Target, a TauD/TfdA-like domain-containing protein from leotiomyceta: MTLTQTQSQEAKASAPHRNTITLNNGNGFTKPFQLLGLWDEYKQSEITPLIGNIFEDVNLSEVLRSPDCDAKLADLAVLISRRGLCVFPKQTDLSVPDQKLLCRKLGQLSTRPYASDLWIHPVNQTLLPDGTLDGEVMSPSRDPKKKLYTKEGGYATATAKNQSRADGWHTDGSFEHVPADYTLLHMKMCPGTGGDTLFASAYEAYDLLSAPMQQMLEGLQATFMPPHHSPELIEDRLWPGSRGAPENVGSDLRATHPCIRTNPVTGWKGLYAFGHHLERIEGLGNVENNMMLEFLQRLITENHQIQARVKWAQDDLVIWDNRAVYHCATYDYGGTGIRKANRVCGCGEVPYLDPRSSGRRHALGI

Starting design, an 82-residue minibinder: GYSLDDPADRELAEAAKRKLVRLFHKARPQASAERMERIERALQELIEYHFRQGRDVEFFRGFLASDSDDDLDDFIDFMYPD

Predicted complex (target, then binder):
């Protein structure tokens, strides 16, 4: 057997005959993928009615090696994009190469353009033992042996004084011309409590807006960049080539995207103009912009019914769609243990708004 | 809140800048005077932004208390946490 992932007869019958649609980026056509229910057979629970599923007994390394891998992962991509995230506890056997393969397949088997691949963070990559950098994985770590991460250190002190961490909400790579689709985060070490991740639905954020607000934002673009960005300070650390898509180059780290975007997998509208990287909404005066940014902050952070909180254990994997949910760290365990993870993230499409698409509630008749 | 009109806040901002300039120079001992001036100007603008906005100023207080070989890398992680 020379090719393993595509030889399942049932997988071929389920996946290829859906007439997978290749989107023309920027043409405004979106034909959503159908959820086929291939994951209904697994023990699972919903985190909330709106976002998140937990799969207690799935081994993703085994799914990756199964004959029906491609059919399963194509359907999983649709499920994640509809539900925002899926949690897979106890992924002890999932290697970094497997995490990369999983992220590639979720994109390739759904809507990722051919030219897009794994996202490379501009300044944060993994240093390998041989002294080279692996750009396809980022290994975020908070080690309490460093003064900045202790209970008395700068991060803990800043959190207490700011009286809010609402500024931590974001989606991955929104400052790139081709931002992220799926993010995989594999927790390797975590404290016994604390370090949870919050998620909030971009679809529900859109549906909460009044019709006039929806119409206004659908006519506007927003500028995204890191809030402290200075090319002078990162010149020597910047990844030297493209960062997972040909458009993702250089040190500007600034992109303009629609305030409301269509998720190409679901066909649903979501609010994109939100979070840590949002610099401004174009076309508004300065006072109007500041008031709008404050309003959107309250919309996401004060509507608890659109949020979910995920508690981590060692080797848990969470996969989320950056077009469907925002996420936020909690910064609540100040020096009580080490938190280390591996992150693999895909570049998706250039964000677009299909004017024929609808919000999630309308699409579901609810 | 924080204000650069307050002498204590101004001194905190200046101390943070001085530490960062030293760290960037140590990491780039062969950098030209011209490049170090551009770096210092960028640091000045960044620190003033944080103090005028009143956000994350306490990061710099903890940063100044730190004396670690990793301080520059930790500052870069502060700027680009994701």
């Amino acid at each position: 057997m020379t090719l393993t992932q595509t030889q399942s007869q049932e997988a071929k019958a389920s996946a290829p005959h859906r007439n997978t649609i290749t989107l023309n980026n920027g043409n405004g056509f979106t034909k959503p993928f159908q959820l086929l229910g291939l994951w209904d057979e697994y023990k699972q629970s919903e985190i909330t009615p709106l976002i998140g599923n937990i799969f207690e007994d799935v081994n993703l390394s085994e799914v990756l090696r199964s004959p029906d891998c491609d059919a399963k992962l194509a359907d999983l991509a649709v499920l994640i994009s509809r539900r925002g995230l899926c949690v897979f506890p106890k992924q002890t056997d999932l290697s970094v190469p497997d995490q990369k393969l999983l992220c590639r397949k979720l994109g390739q088997l759904s809507t990722r353009p051919y030219a897009s691949d794994l996202w490379i963070h501009p300044v944060n990559q993994t240093l390998l033992p041989d002294g080279t950098l692996d750009g396809e994985v980022m290994s975020p770590s908070r080690d309490p042996k460093k003064k900045l991460y202790t209970k008395e250190g700068g991060y803990a002190t800043a959190t207490a004084k700011n009286q809010s961490r609402a500024d931590g909400w974001h989606t991955d790579g929104s400052f790139e011309h081709v931002p992220a689709d799926y993010t995989l985060l594999h927790m390797k070490m975590c404290p016994g409590t604390g370090g949870d991740t919050l998620f909030a639905s971009a679809y529900e954020a859109y549906d909460l807006l009044s019709a006039p607000m929806q119409q206004m934002l659908e006519g506007l673009q927003a500028t995204f960049m890191p809030p402290h960005h200075s090319p002078e300070l990162i010149e020597d650390r910047l990844w030297p080539g493209s960062r997972g898509a040909p458009e993702n180059v250089g040190s500007d780290l600034r992109a303009t995207h629609p305030c409301i975007r269509t998720n190409p997998v679901t066909g649903w509208k979501g609010l994109y103009a939100f979070g840590h990287h949002l610099e401004r909404i174009e076309g508004l005066g300065n006072v109007e912009n500041n008031m709008m940014l404050e309003f959107l902050q309250r919309l996401i952070t004060e509507n608890h019914q659109i949020q979910a909180r995920v508690k981590w254990a060692q080797d848990d994997l969470v996969i989320w769609d950056n077009r469907a949910v925002y996420h936020c760290a909690t910064y609540d365990y100040g020096g009580t243990g080490i938190r280390k993870a591996n992150r693999v993230c895909g570049c998706g499409e250039v964000p677009y708004l299909d004017p024929r698409s609808s919000g999630r509630r309308h699409a579901l008749g609810i | 809140g924080y204000s650069l009109d307050d002498p204590a806040d101004r001194e905190l901002a200046e101390a943070a800048k001085r530490k960062l300039v030293r760290l960037f120079h140590k990491a780039r001992p062969q950098a030209s005077a011209e490049r170090m001036e551009r770096i210092e100007r960028a640091l000045q603008e960044l620190i003033e932004y944080h103090f005028r906005q009143g956000r994350d100023v306490e990061f710099f207080r903890g940063f100044l208390a730190s004396d670690s070989d990793d301080d520059l890398d930790d500052f870069i992680d502060f700027m680009y946490p994701d």

The site on the target consisted mostly of loops. It included a stretch from P226 to S230 leading into a helix from E232 to R237, a lysine-containing patch from K146 to K161, and a group of histidines including H170 and H277. Residues numbered up to 82 below belong to the binder, and all higher numbers to the target.

Nothing was tested in the laboratory: all structures and effects on binding were computed. Each mutant was built from, and compared with, the best design up to that point, called the working design.

## Mutant 1: I47V

Put simply, I47V was predicted to leave the binder sticking to the target about as tightly as before. Neither isoleucine nor valine at this position in helix 2 made lasting contact with the target, so removing one carbon probably mattered little to the interface. The starting design remained the working design.

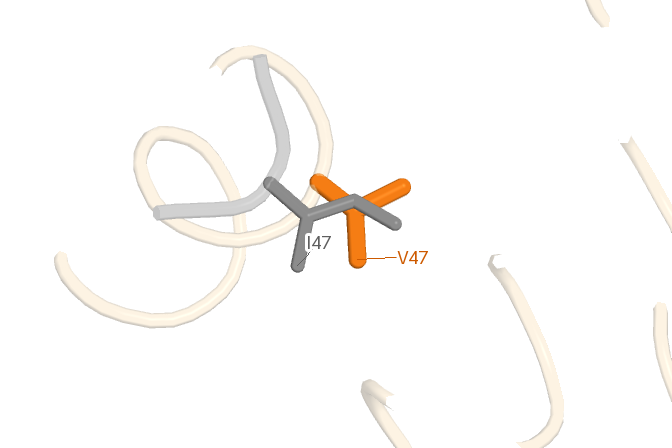
I47V is shown with the old side chain in gray and the new one in orange; target residues, otherwise blue, were too distant to draw. The close-ups each come from a single predicted structure, whose polar contacts are dashed; some don't hold up in repeat predictions, and the text doesn't count them.

## Mutant 2: D56R+I76E

According to the prediction, the D56R+I76E mutant bound the target worse than the working design. Loop residue D56 had formed a salt bridge with target R165, although it also lay near the like-charged D167. Arginine lost that bridge and only brushed N162, D167 and H276. In helix 4, I76 had rested against target V123 and R237, whereas glutamate formed a salt bridge with R237 and left V123.

A positive charge near R165 or a carboxylate in a partly nonpolar spot could each have been costly, but their effects were not separated. Both mutations were dropped.

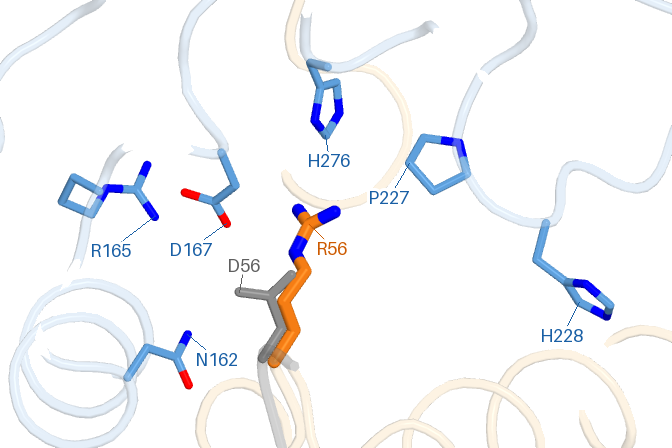
D56R is shown with target N162, R165, D167, H228 and H276.

## Mutant 3: R38F+F59L

The R38F+F59L substitutions reduced predicted affinity for the target. R38 in helix 2 had lain against target E232 and paired with its charge, while the uncharged phenylalanine hardly reached it. In helix 3, F59 had contacted target L148, and leucine settled against G154 and Y155 instead. The missing salt bridge was a plausible cause, though the departure from L148 may also have contributed. Neither mutation was kept.

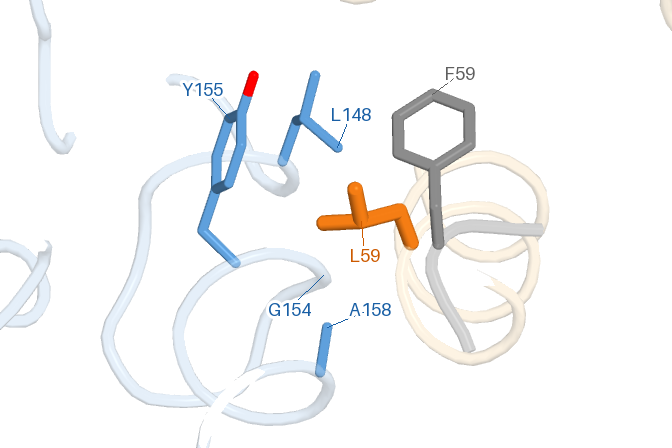
F59L is shown with target L148, G154, Y155 and A158.

## Mutant 4: D56Q+D74M

In the model, D56Q+D74M left the binder holding the target much as before. Glutamine at position 56 gave up the salt bridge with target R165 but also removed a negative charge from beside D167. D74 in helix 4 had paired with target K146 and touched L148; methionine lost the pairing but lay against both L148 and Y149. Binder R55 also came into contact with D167.

Gains may have offset losses, or these salt bridges may have contributed little. The working design was unchanged.

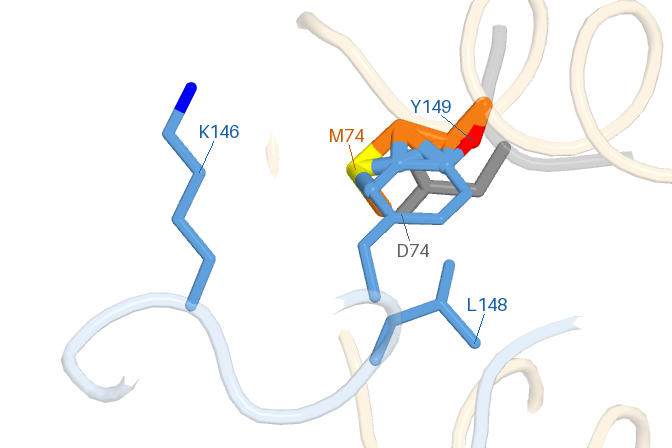
D74M is shown with target K146, L148 and Y149.

## Mutant 5: E58A+F59I

The E58A+F59I mutant was predicted to bind about as well as the working design. E58 in helix 3 had contacted target T157, A158 and K161, whereas alanine only grazed T150 and E152. Isoleucine at position 59 kept the contact with target L148 and added G154.

The result suggested that neither the glutamate nor the aromatic ring was essential, although a new salt bridge between binder D77 and target R237 could have masked a loss. The mutations were not carried forward.

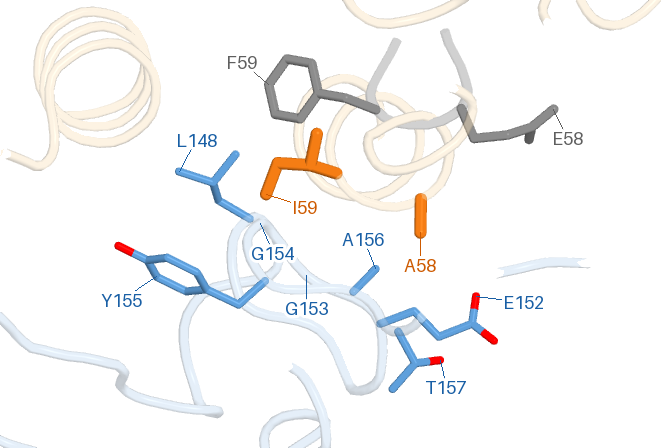
E58A+F59I is shown with target L148 and the stretch from E152 to T157.

## Mutant 6: Y49R

The Y49R substitution enhanced predicted affinity for the target. Y49 in helix 2 had leaned on target H228, yet arginine made no persistent contact, so its own interactions did not explain the gain.

Elsewhere, binder F78 now met H228, M79 reached target S230, and P81 reached H276. The salt bridge from D56 to R165 and the backbone hydrogen bond from Y80 to target N124 were lost. One reading was that removing the tyrosine ring let the binder's C-terminal region settle around the H228 loop. Y49R entered the working design.

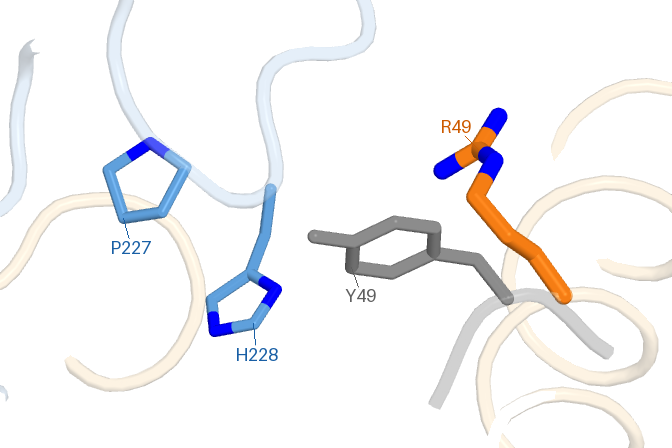
Y49R is shown with target P227 and H228.

## Mutant 7: G62N

Put simply, G62N made no clear difference to how tightly the binder was expected to stick. Glycine in helix 3 had only skimmed target G154. Asparagine extended to L148, while binder E58 lost contact with T157 and K161. The position apparently had room for a side chain without benefiting from this one, and glycine was retained.

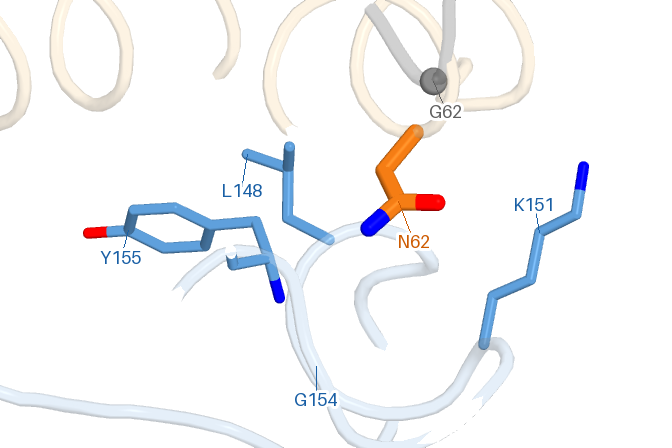
G62N is shown with target L148, K151, G154 and Y155.

## Mutant 8: L72D+M79N

According to the prediction, the L72D+M79N mutant bound far worse than the working design. Both mutations put polar side chains in place of nonpolar ones in helix 4. L72 had made only glancing contact with target R237, and aspartate made no stable contact. M79 had spanned target H228, S230 and L233, but the shorter asparagine reached only H228, to which it hydrogen-bonded.

The binder also shifted on the target. R38 lost its salt bridge with E232, A42 left L233, and R28 came near the like-charged R237. Poorer nonpolar coverage of L233 may have caused the shift, or aspartate may have disturbed the binder's own packing. Both mutations were rejected.

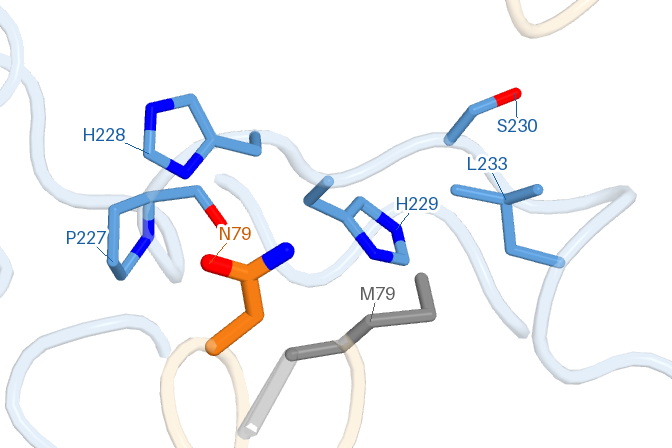
M79N is shown with target P227, H228, H229, S230 and L233.

## Mutant 9: F24M

The F24M substitution lowered computed affinity for the target. Both side chains at this position in helix 1 lay against target L233. Elsewhere, binder R28 gained a hydrogen bond to the L233 backbone and E58 lost contact with T157, so the contacts offered no clear explanation. The rigid aromatic ring may have filled the space beside L233 better than flexible methionine. F24 was retained.

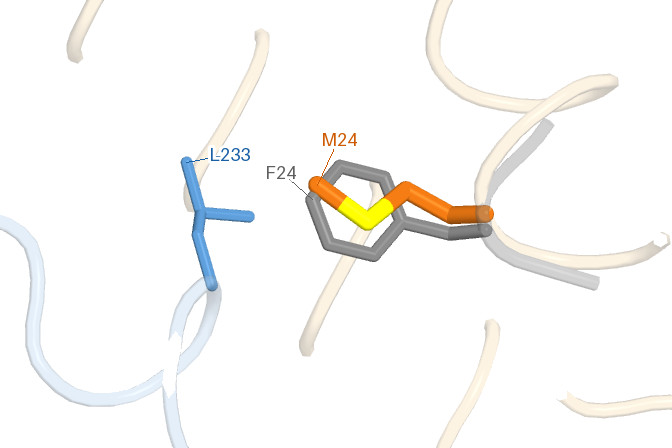
F24M is shown with target L233.

## Mutant 10: H50V+D77R

In the model, H50V+D77R made the binder stick to the target more tightly. H50 in helix 2 had touched and hydrogen-bonded to target H228, and valine kept the contact without the bond. D77 in helix 4 had lightly touched target N124, Y149 and Y155, while arginine sat near K146, a pairing of like charges that would not ordinarily help.

The benefit may have been indirect: binder D9 gained a salt bridge with target K161, and R55 gained a backbone hydrogen bond to N162 and a contact with D167. Neither mutation could be credited alone, and both joined Y49R in the working design.

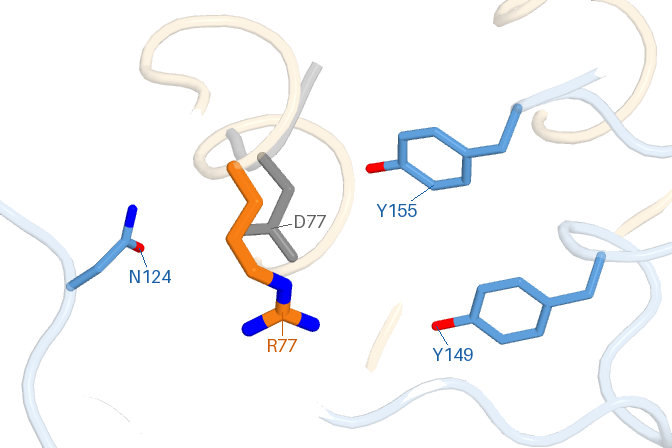
D77R is shown with target N124, Y149 and Y155.

## Mutant 11: Y2L+S66D

The Y2L+S66D mutant was predicted to bind much like the working design. Y2, in the N-terminal loop, had rested on target K161, a contact that leucine did not maintain. Loop residue S66 had scarcely reached L148, and aspartate hydrogen-bonded to the K147 backbone. Binder D9 lost its bridge to K161, and D71 replaced D70 as a partner of K146. These exchanges may have roughly cancelled, and neither mutation was adopted.

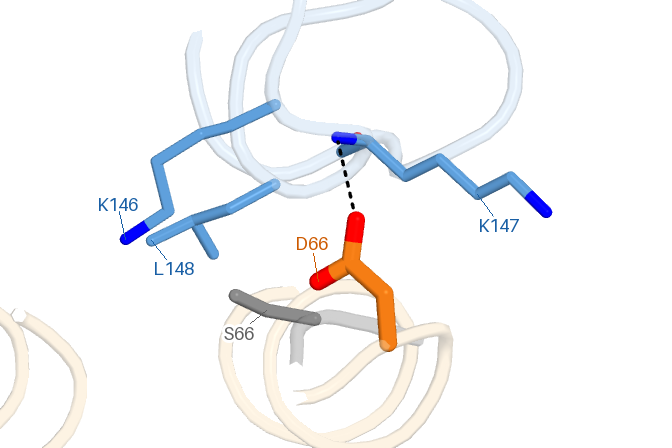
S66D is shown with target K146, K147 and L148.

## Mutant 12: I76M

The I76M substitution was essentially neutral with respect to predicted affinity. Methionine stayed against target R237 but lost the contact that isoleucine had made with V123. This suggested that losing V123 was not enough to explain the earlier D56R+I76E result, leaving the introduced charges as likelier causes. I76 was kept.

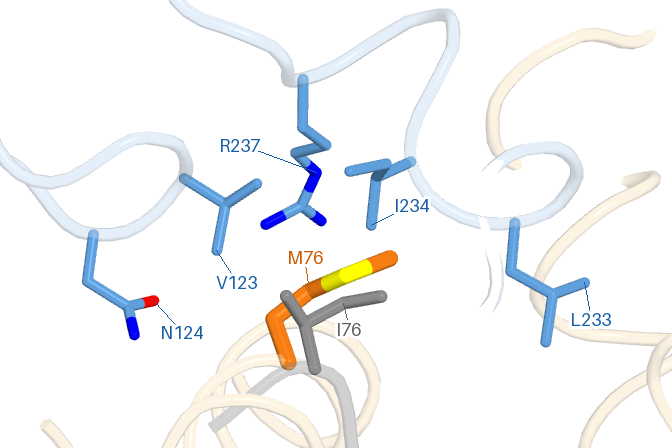
I76M is shown with target V123, N124, L233, I234 and R237.

## Mutant 13: L43P+L72I

Put simply, L43P+L72I was predicted to make the binder stick less tightly. Proline at position 43 still touched target L233, as leucine had, while isoleucine at position 72 only brushed the R237 that leucine had rested on. Proline lacks the backbone amide hydrogen used in helical hydrogen bonding, so strain in helix 2 was a likely cause, though L72I may have contributed. Both mutations were discarded.

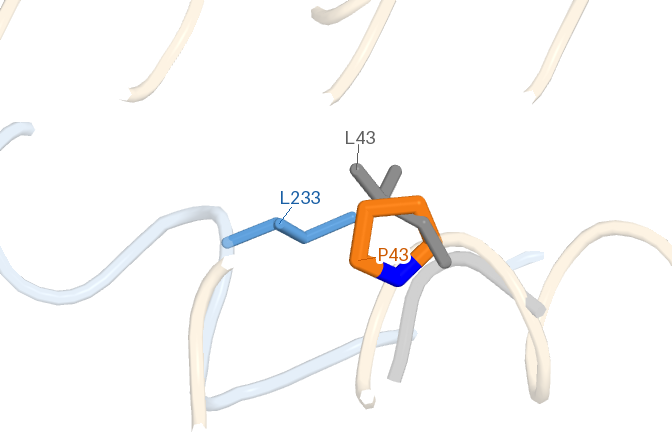
L43P is shown with target L233.

## Final design and preferences of the site

The best design overall carried Y49R+H50V+D77R. It was predicted to bind far better than the starting design, and its interface was modelled with confidence.

Final sequence: GYSLDDPADRELAEAAKRKLVRLFHKARPQASAERMERIERALQELIERVFRQGRDVEFFRGFLASDSDDDLDDFIRFMYPD

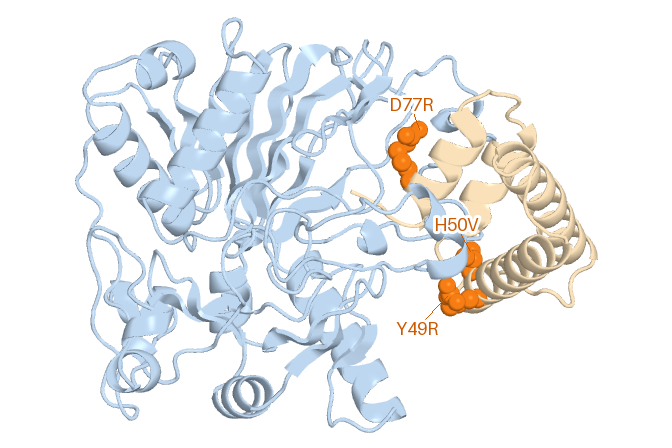
The final complex is shown with the target in pale blue, the binder in pale orange, and the side chains of Y49R+H50V+D77R as orange spheres.

The predictions favored a binder that surrounded target L233 with nonpolar side chains: phenylalanine at 24, alanine at 42, leucine at 43 and methionine at 79. Target H228 was covered by L46, V50, F78 and M79, with arginine preferred to tyrosine at nearby position 49. Complementary charges bordered this region, as binder R28, R35 and R38 faced the acidic group of E232, E235 and D236, and D73 paired with R237. Binder Y80, P81 and D82 also engaged the target's histidine-bearing loops, but were never varied.

Positions 47, 62 and 76 tolerated the uncharged replacements tried, and the salt bridges of D56 and D74 could be traded for other contacts. The predictions argued against methionine at 24 and, on the evidence of paired mutations only, against proline in helix 2, loss of the charge at 38, and arginine at 56 with glutamate at 76. They were least favorable when short polar side chains replaced L72 and M79 together.